Designing a minibinder for a bacterial lipoyl-binding domain

The target is a bacterial lipoyl-binding domain-containing protein, of which the sequence shown may be a single domain.

Target sequence: MPGVIVEVRVEPGQEVAKGDILLILEAMKMQNEIRAADAGVVSAVHVAAHDTVGGGDKLVEFAPAAAAEE

Starting minibinder, 81 residues: SDNSLTVTLGRPDGPSITITSRPLEDADEDDLEGIEVEATDIDDNTVELTLTNRDDDEEESLSITVPVDNASDYQAYAERN

Predicted starting complex, target first:
Amino acid sequence: MPGVIVEVRVEPGQEVAKGDILLILEAMKMQNEIRAADAGVVSAVHVAAHDTVGGGDKLVEFAPAAAAEE
Amino acid sequence: SDNSLTVTLGRPDGPSITITSRPLEDADEDDLEGIEVEATDIDDNTVELTLTNRDDDEEESLSITVPVDNASDYQAYAERN
Repeated sequence: MPGVIVEVRVEPGQEVAKGDILLILEAMKMQNEIRAADAGVVSAVHVAAHDTVGGGDKLVEFAPAAAAEE
Repeated sequence: SDNSLTVTLGRPDGPSITITSRPLEDADEDDLEGIEVEATDIDDNTVELTLTNRDDDEEESLSITVPVDNASDYQAYAERN
């Protein structure tokens, strides 16, 4: 069992800035903050707090760059 | 610095996604040094970023799937703070 979601800080449609925390999960004796590398718009959120996640599970998706150009 | 590990999945000109990891209360600095990072191209637009603890008896790992514009341009690296 690779990890457990502690907190999700974004919703679909939400704008995020570079460095914003998207979610926090615990795995490998670590608290792992997953952050946006660039500004963007979240298109999907596949997890919720307290969910157990496995390898390859999608967590958060961003809108395609062409859609974000508007 | 907070004794943390920052893993970046990016290309030579800049990062695409960042993971910042901090040890839980019962872990120490050695646990961070045992973490290996690998990026695997699932397809042209999908990279799997895997963090593996090689020093753990079970070699526990964390994998996330990252959508990208060209998987072959991306690689992962870690920086300890």

The site consists mainly of β-strands and their connecting loops. The binder's second strand pairs with the backbone of target Gln31, Glu33 and Arg35. Nonpolar binder side chains gather around the turn at target Met28, Lys29 and Met30, and the binder's fifth strand reaches target Leu25, Gly55, Gly56 and Leu59.

All structures here are modeled, so every effect on binding is a prediction rather than a measurement. Mutations are always in the binder, and each design is made from and compared with the working design, the best so far.

Design 1. Asp13Gly/Asn81Gln leaves predicted binding essentially unchanged. Neither loop position 13 nor terminal position 81 holds a lasting contact with the target, before or after. Binder Ala27 loses its contact with target Lys29 at no apparent cost, and the starting sequence remains the working design.

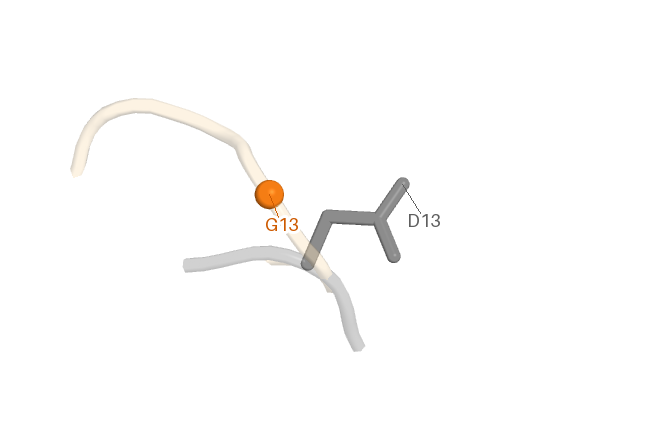
Asp13Gly is shown with the old side chain gray and the new one orange; target residues, blue in close-ups, are too distant to appear here. Each close-up shows one of several predicted models, with close polar atoms joined by dashes; some don't hold up in repeat predictions, and the text doesn't count them.

Design 2. With Leu24Gln/Leu32Asp, predicted binding is reduced, and the pair is dropped. Leu24, in the loop after the second strand, lies against target Glu26, Lys29, Met30 and Gln31, while helical Leu32 touches target Met30. The mutant cannot be placed reliably on the target, perhaps because polar side chains make a poor cover for the methionine.

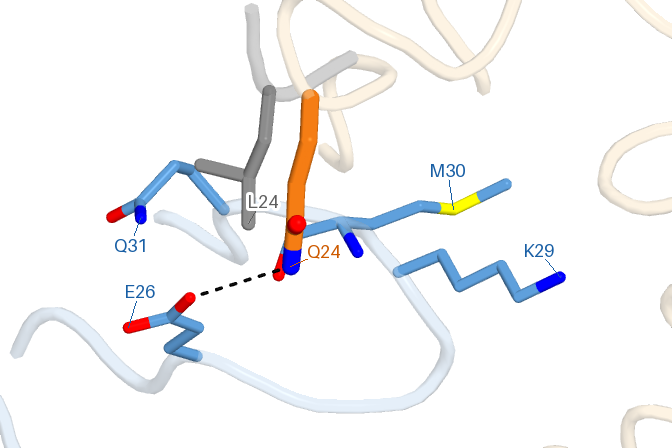
Leu24Gln is shown with target Glu26, Lys29, Met30 and Gln31.

Design 3. Ser21Asp/Leu62Phe is predicted to impair binding and is not kept. In the second strand, Ser21 touches target Met30 and hydrogen-bonds to target Asn32; in the fifth, Leu62 meets target Leu25, Ala27, Met28 and Asn32. The mutant yields no dependable complex, so the added charge, the larger ring or both could be responsible.

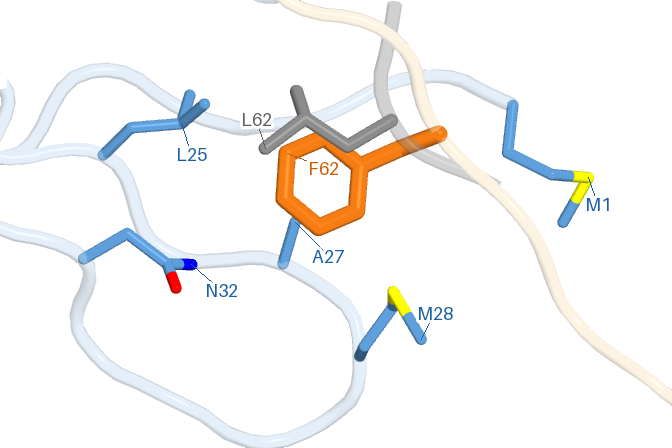
Leu62Phe is shown among target Met1, Leu25, Ala27, Met28 and Asn32.

Design 4. Pro23Leu/Asp41Ala is about as likely to bind, by the model, and is set aside. Either residue at position 23 only grazes target Lys29 and Met30, and third-strand position 41 has no persistent partner. Elsewhere, Asp31 gains a salt bridge to target Lys29 and Ile64 meets target Ile34, without evident benefit.

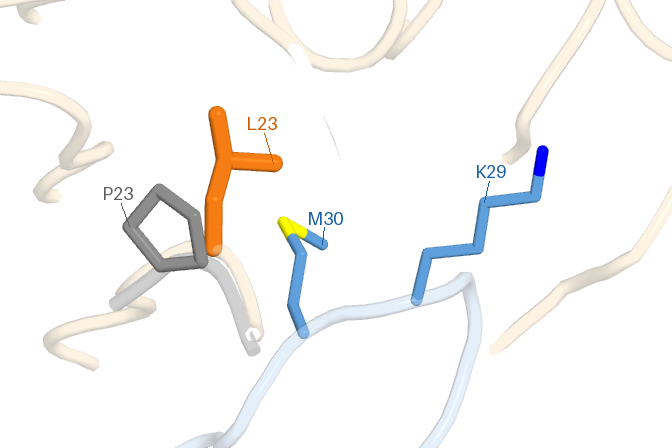
Pro23Leu appears beside target Lys29 and Met30.

Design 5. Predicted binding is about the same after Thr18Tyr/Leu51Tyr, so the working design stands. Tyr18 keeps the backbone hydrogen bond to target Arg35 and adds contacts with target Gly19, Arg35, Ala36 and Ala37. Fourth-strand Tyr51 touches target Met28 as leucine does. Broader contact alone seems insufficient here.

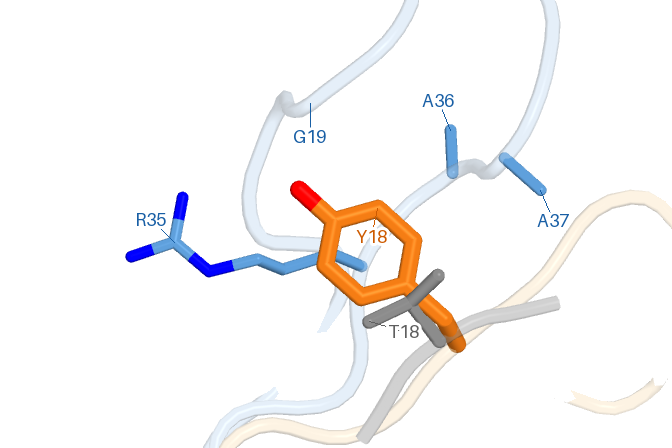
Thr18Tyr is shown with target Gly19, Arg35, Ala36 and Ala37.

Design 6. Leu24Ile/Ser61Pro makes little difference to predicted binding and is not adopted. Ile24 retains leucine's neighbors and its backbone hydrogen bond to target Lys29, as might be expected of an aliphatic side chain of equal size. Fifth-strand position 61 merely brushes target Met28 in both forms.

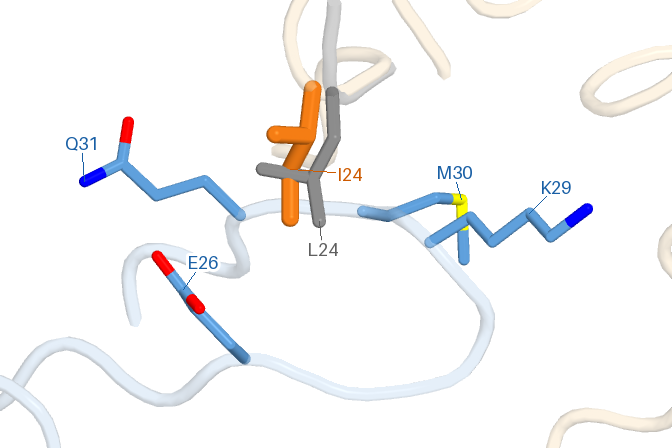
Leu24Ile appears with target Glu26, Lys29, Met30 and Gln31.

Design 7. Leu62Phe/Pro67Arg is predicted to improve binding greatly and becomes the working design. Binder Phe62 keeps the contacts with target Leu25, Ala27 and Met28 and exchanges target Asn32 for Leu59, a nonpolar setting suited to an aromatic ring. Farther along the fifth strand, where proline has no steady partner, Arg67 touches target Ala63 and forms a backbone hydrogen bond with target Phe62. Proline lacks an amide hydrogen, so replacing it plausibly extends strand pairing. Binder Ser16, Ile17 and Asp31 also engage target Pro64, Phe62 and Lys29, respectively. Neither mutation can take sole credit, but the result points to Ser21Asp as the likelier liability in design 3.

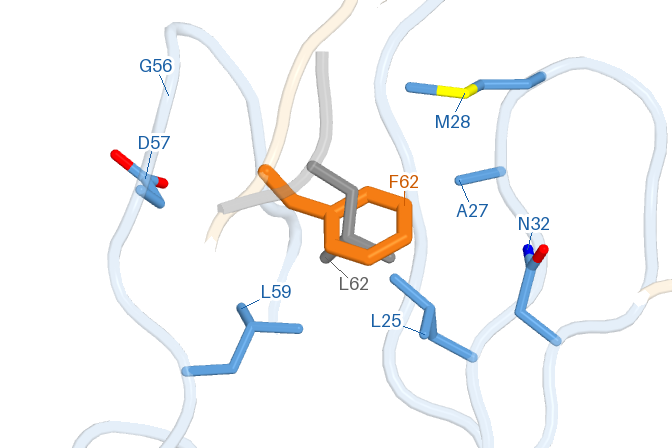
Leu62Phe is shown with the old binder laid onto the new pose, near target Leu25, Ala27, Met28, Asn32 and Leu59.

Design 8. Leu24Arg/Asp69Met is far less likely to bind, by the model, and is discarded. Arg24 gains a salt bridge to target Glu26 but loses target Gln31. In the loop after the fifth strand, position 69 leaves target Ala67 to touch target Ser43 and bond to the backbone of target Phe62. The binder shifts, losing the contacts of Pro15, Ser16 and Ser21 with target Ala37, Pro64 and Met30, respectively, which may outweigh the new bonds.

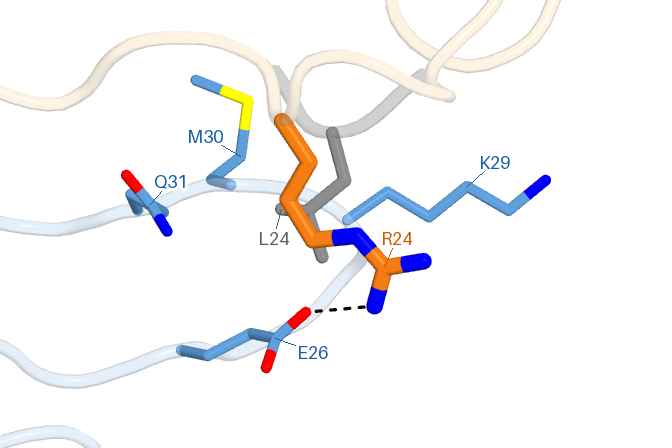
Leu24Arg is shown beside target Glu26, Lys29, Met30 and Gln31.

Design 9. Ile35Leu/Asp69Asn sharply reduces predicted binding and is not kept. Third-strand position 35 retains target Met30 but loses target Met28, and Ile64 parts from target Leu59. Asn69 still touches target Ala67. Thinner nonpolar packing or the missing charge may explain why such conservative changes cost so much.

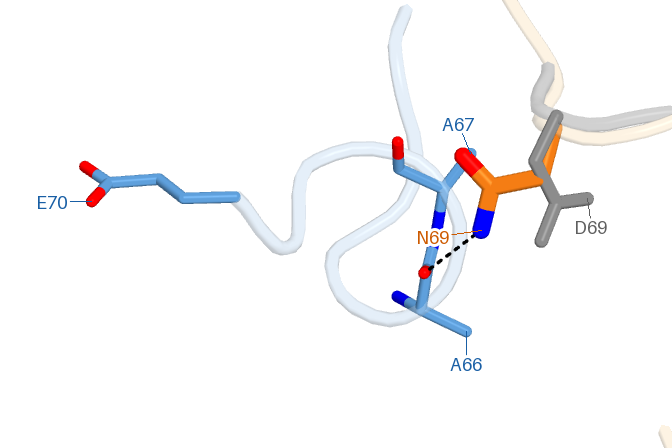
Asp69Asn appears with target Ala66, Ala67 and Glu70.

Design 10. Ser16Val/Asp69Met is predicted to impair binding severely, and the working design stands. Second-strand Val16 keeps the backbone bond to target Ala37 but rests against that residue instead of target Pro64. Met69 takes the same new partners as in design 8, and the binder again shifts, suggesting that the shared methionine drives the rearrangement.

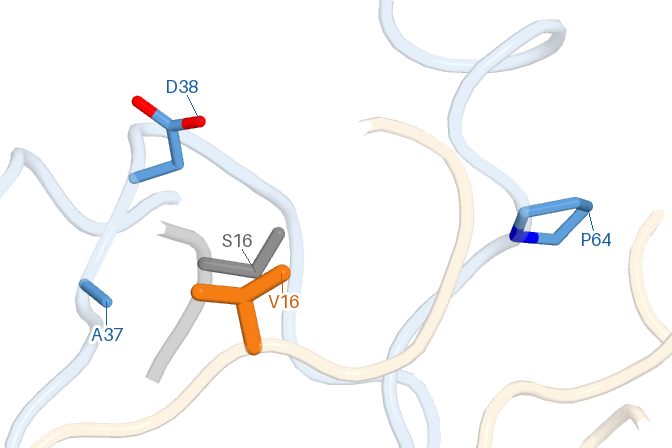
Ser16Val is shown with target Ala37, Asp38 and Pro64.

Design 11. With Arg22Ala/Leu24Ala, predicted binding is greatly reduced, and both mutations are dropped. Their backbone hydrogen bonds to target Gln31 and Lys29 survive, but position 24 no longer nestles against those two residues. Backbone pairing apparently cannot make up for the lost side chains, although the share of each is unknown.

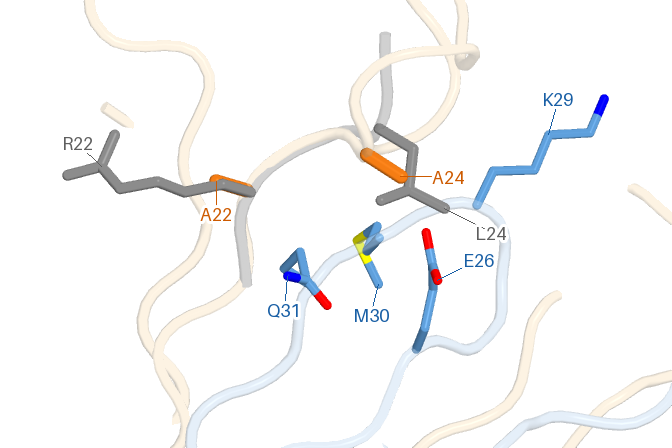
Arg22Ala and Leu24Ala appear with target Glu26, Lys29, Met30 and Gln31.

Design 12. Asp31Tyr/Val68Trp is much less likely to bind, by the model, and is set aside. In the helix, position 31 trades its salt bridge to target Lys29 for packing against target Lys29 and Met30 and a hydrogen bond to the backbone of target Met28. Loop position 68 moves from target Ala67 to target Phe62, and the binder is displaced. Both the lost charge pair and the added bulk may contribute.

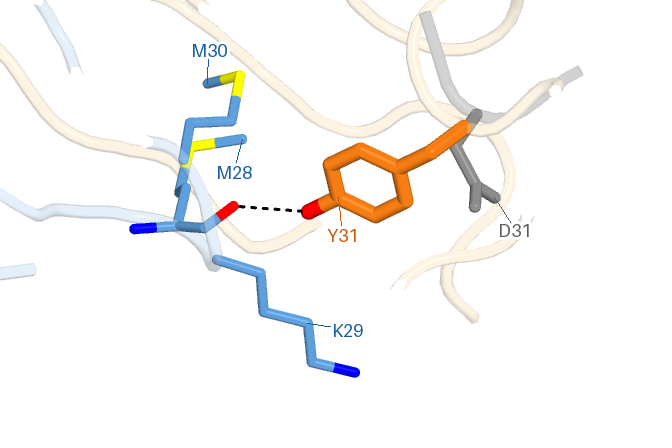
Asp31Tyr is shown with the old binder laid onto the new pose, beside target Met28, Lys29 and Met30.

Design 13. Ile17Arg/Thr20Ile strongly reduces predicted binding and is discarded. In the working design, Ile17 touches target Phe62 and Thr20 pairs with the backbone of target Glu33. The mutant's placement is uncertain, but a charge beside that aromatic ring could unsettle the second strand.

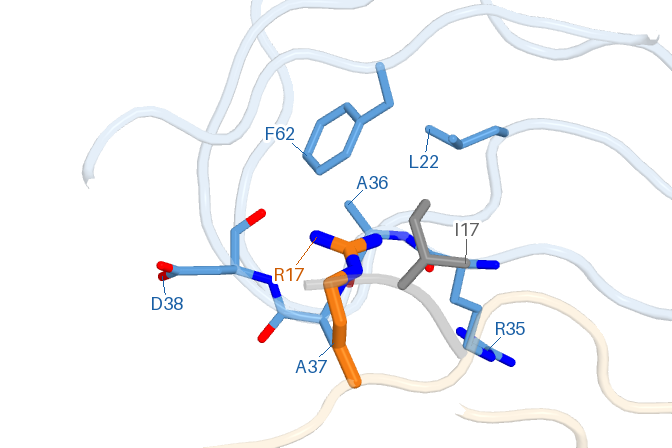
Ile17Arg is shown with the variant laid onto the earlier design's pose, near target Leu22, Arg35, Ala37, Asp38 and Phe62.

Design 14. Predicted binding is much reduced by Leu24Phe/Asp69Gly, which is not retained. Phe24 preserves leucine's contacts, while Gly69 only skims target Ala67 and Glu70. Binder Ala27 and Asp31 lose their interactions with target Lys29, and Val68 loses target Ala67. The ring may disturb its neighbors, or glycine may loosen its loop.

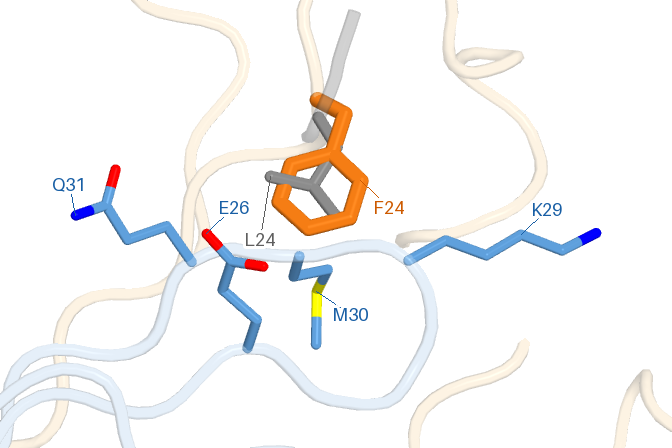
Leu24Phe appears among target Glu26, Lys29, Met30 and Gln31.

Design 15. Leu32Phe/Glu60Asp is predicted to impair binding and is dropped. Position 32 still touches target Met30, and fifth-strand Asp60 keeps target Met1 and Met28 while adding a hydrogen bond to the backbone of the former. These contacts do not explain the decline.

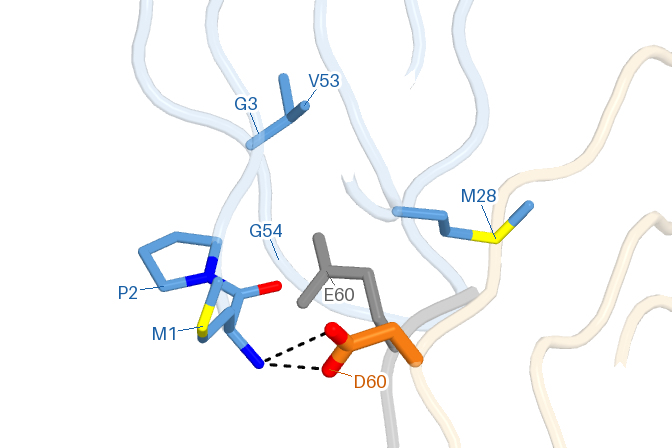
Glu60Asp is shown with target Met1, Pro2, Gly3, Met28, Val53 and Gly54.

Design 16. Ile19Tyr/Ser21Tyr is far less likely to bind, by the model, and is not kept. Ile19 lies against target Ile34, and Ser21 sits by target Met30 and Asn32. No reliable arrangement emerges with the tyrosines, possibly because this face of the paired strands lacks room for their rings.

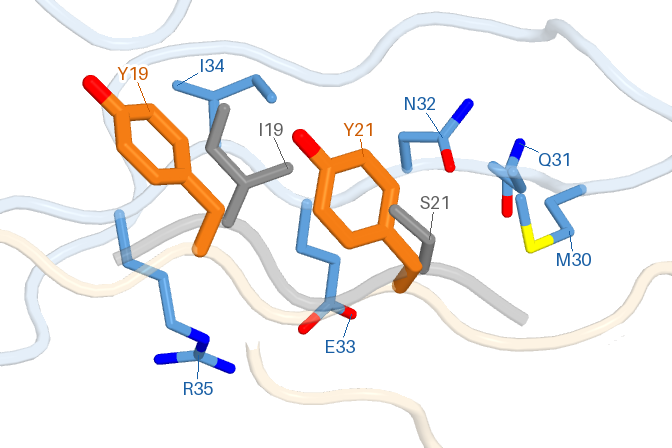
Ile19Tyr and Ser21Tyr appear along target Met30 through Arg35.

Design 17. Leu51Thr/Thr65Val leaves predicted binding roughly unchanged, and the working design stands. Thr51 still reaches target Met28. Val65 keeps the working design's backbone bonds to target Val60 and Phe62 and its contact with target Glu61, and adds target Lys58. Threonine and valine both suit strands, which may explain the tolerance at position 65.

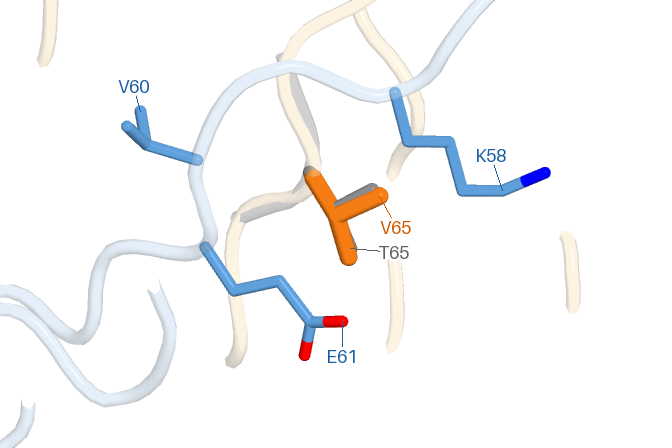
Thr65Val is shown with target Lys58, Val60 and Glu61.

Design 18. With Ser16Val/Pro23Leu, predicted binding is improved, and both mutations enter the working design. Val16 retains the backbone bond to target Ala37 and the contact with target Pro64, Leu23 only grazes target Lys29 and Met30, and Leu32 loses target Met30. The contacts offer no clear reason for the gain, though both new residues may suit a strand better. The result strengthens the suspicion that Asp69Met is the liability in design 10.

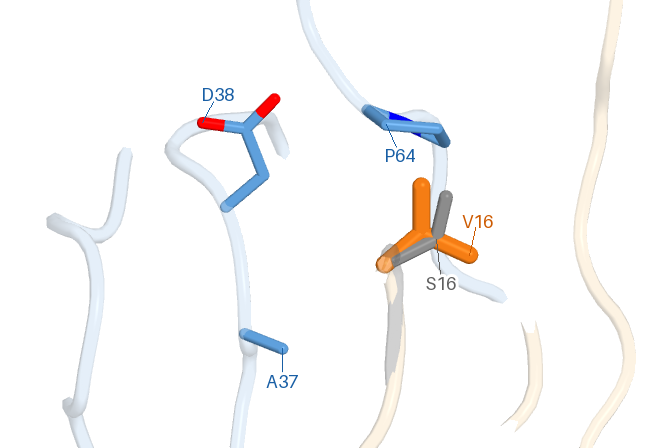
Ser16Val appears beside target Ala37, Asp38 and Pro64.

Design 18 is the best overall. It carries Ser16Val/Pro23Leu/Leu62Phe/Pro67Arg, has a confidently modeled interface and is predicted to be far more likely to bind than the start.

Final sequence: SDNSLTVTLGRPDGPVITITSRLLEDADEDDLEGIEVEATDIDDNTVELTLTNRDDDEEESFSITVRVDNASDYQAYAERN

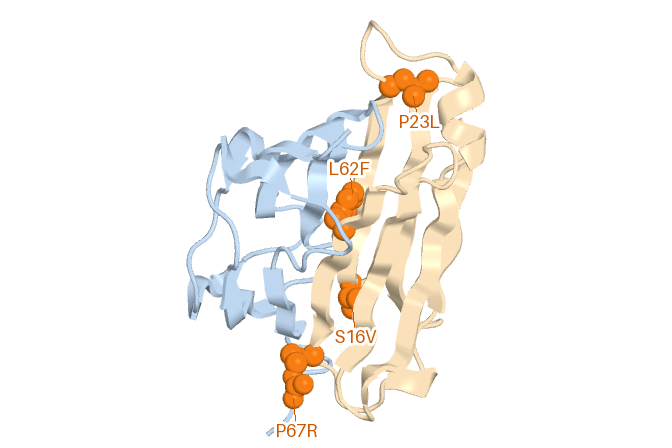
The whole final complex is shown with the target pale blue, the binder pale orange and side chains that differ from the start as orange spheres.

For this target, the predictions favor backbone pairing along two binder strands: positions 16 to 22 with target Ala37 to Gln31, and positions 61 to 67 with target Gly56 to Phe62. They favor phenylalanine at binder position 62, against target Leu25, Ala27, Met28 and Leu59, together with arginine at 67, which in the final model also forms a salt bridge to target Glu61. Binder Val16 and Leu23 help as a pair.

The favored binder also keeps aliphatic side chains at 17, 19, 35 and 64, leucine or isoleucine at 24, a small polar residue at 21, aspartate at 31 facing target Lys29, and Val68 and Asp69 beside target Ala67. Binder positions 18, 51 and 65 appear more tolerant. Because the mutations come in pairs, the cautions are inferences, but the predictions argue against charge at binder positions 17 and 21, large rings at 19, 21, 31 and 68, a polar, small or aromatic residue at 24, and replacement of Asp69.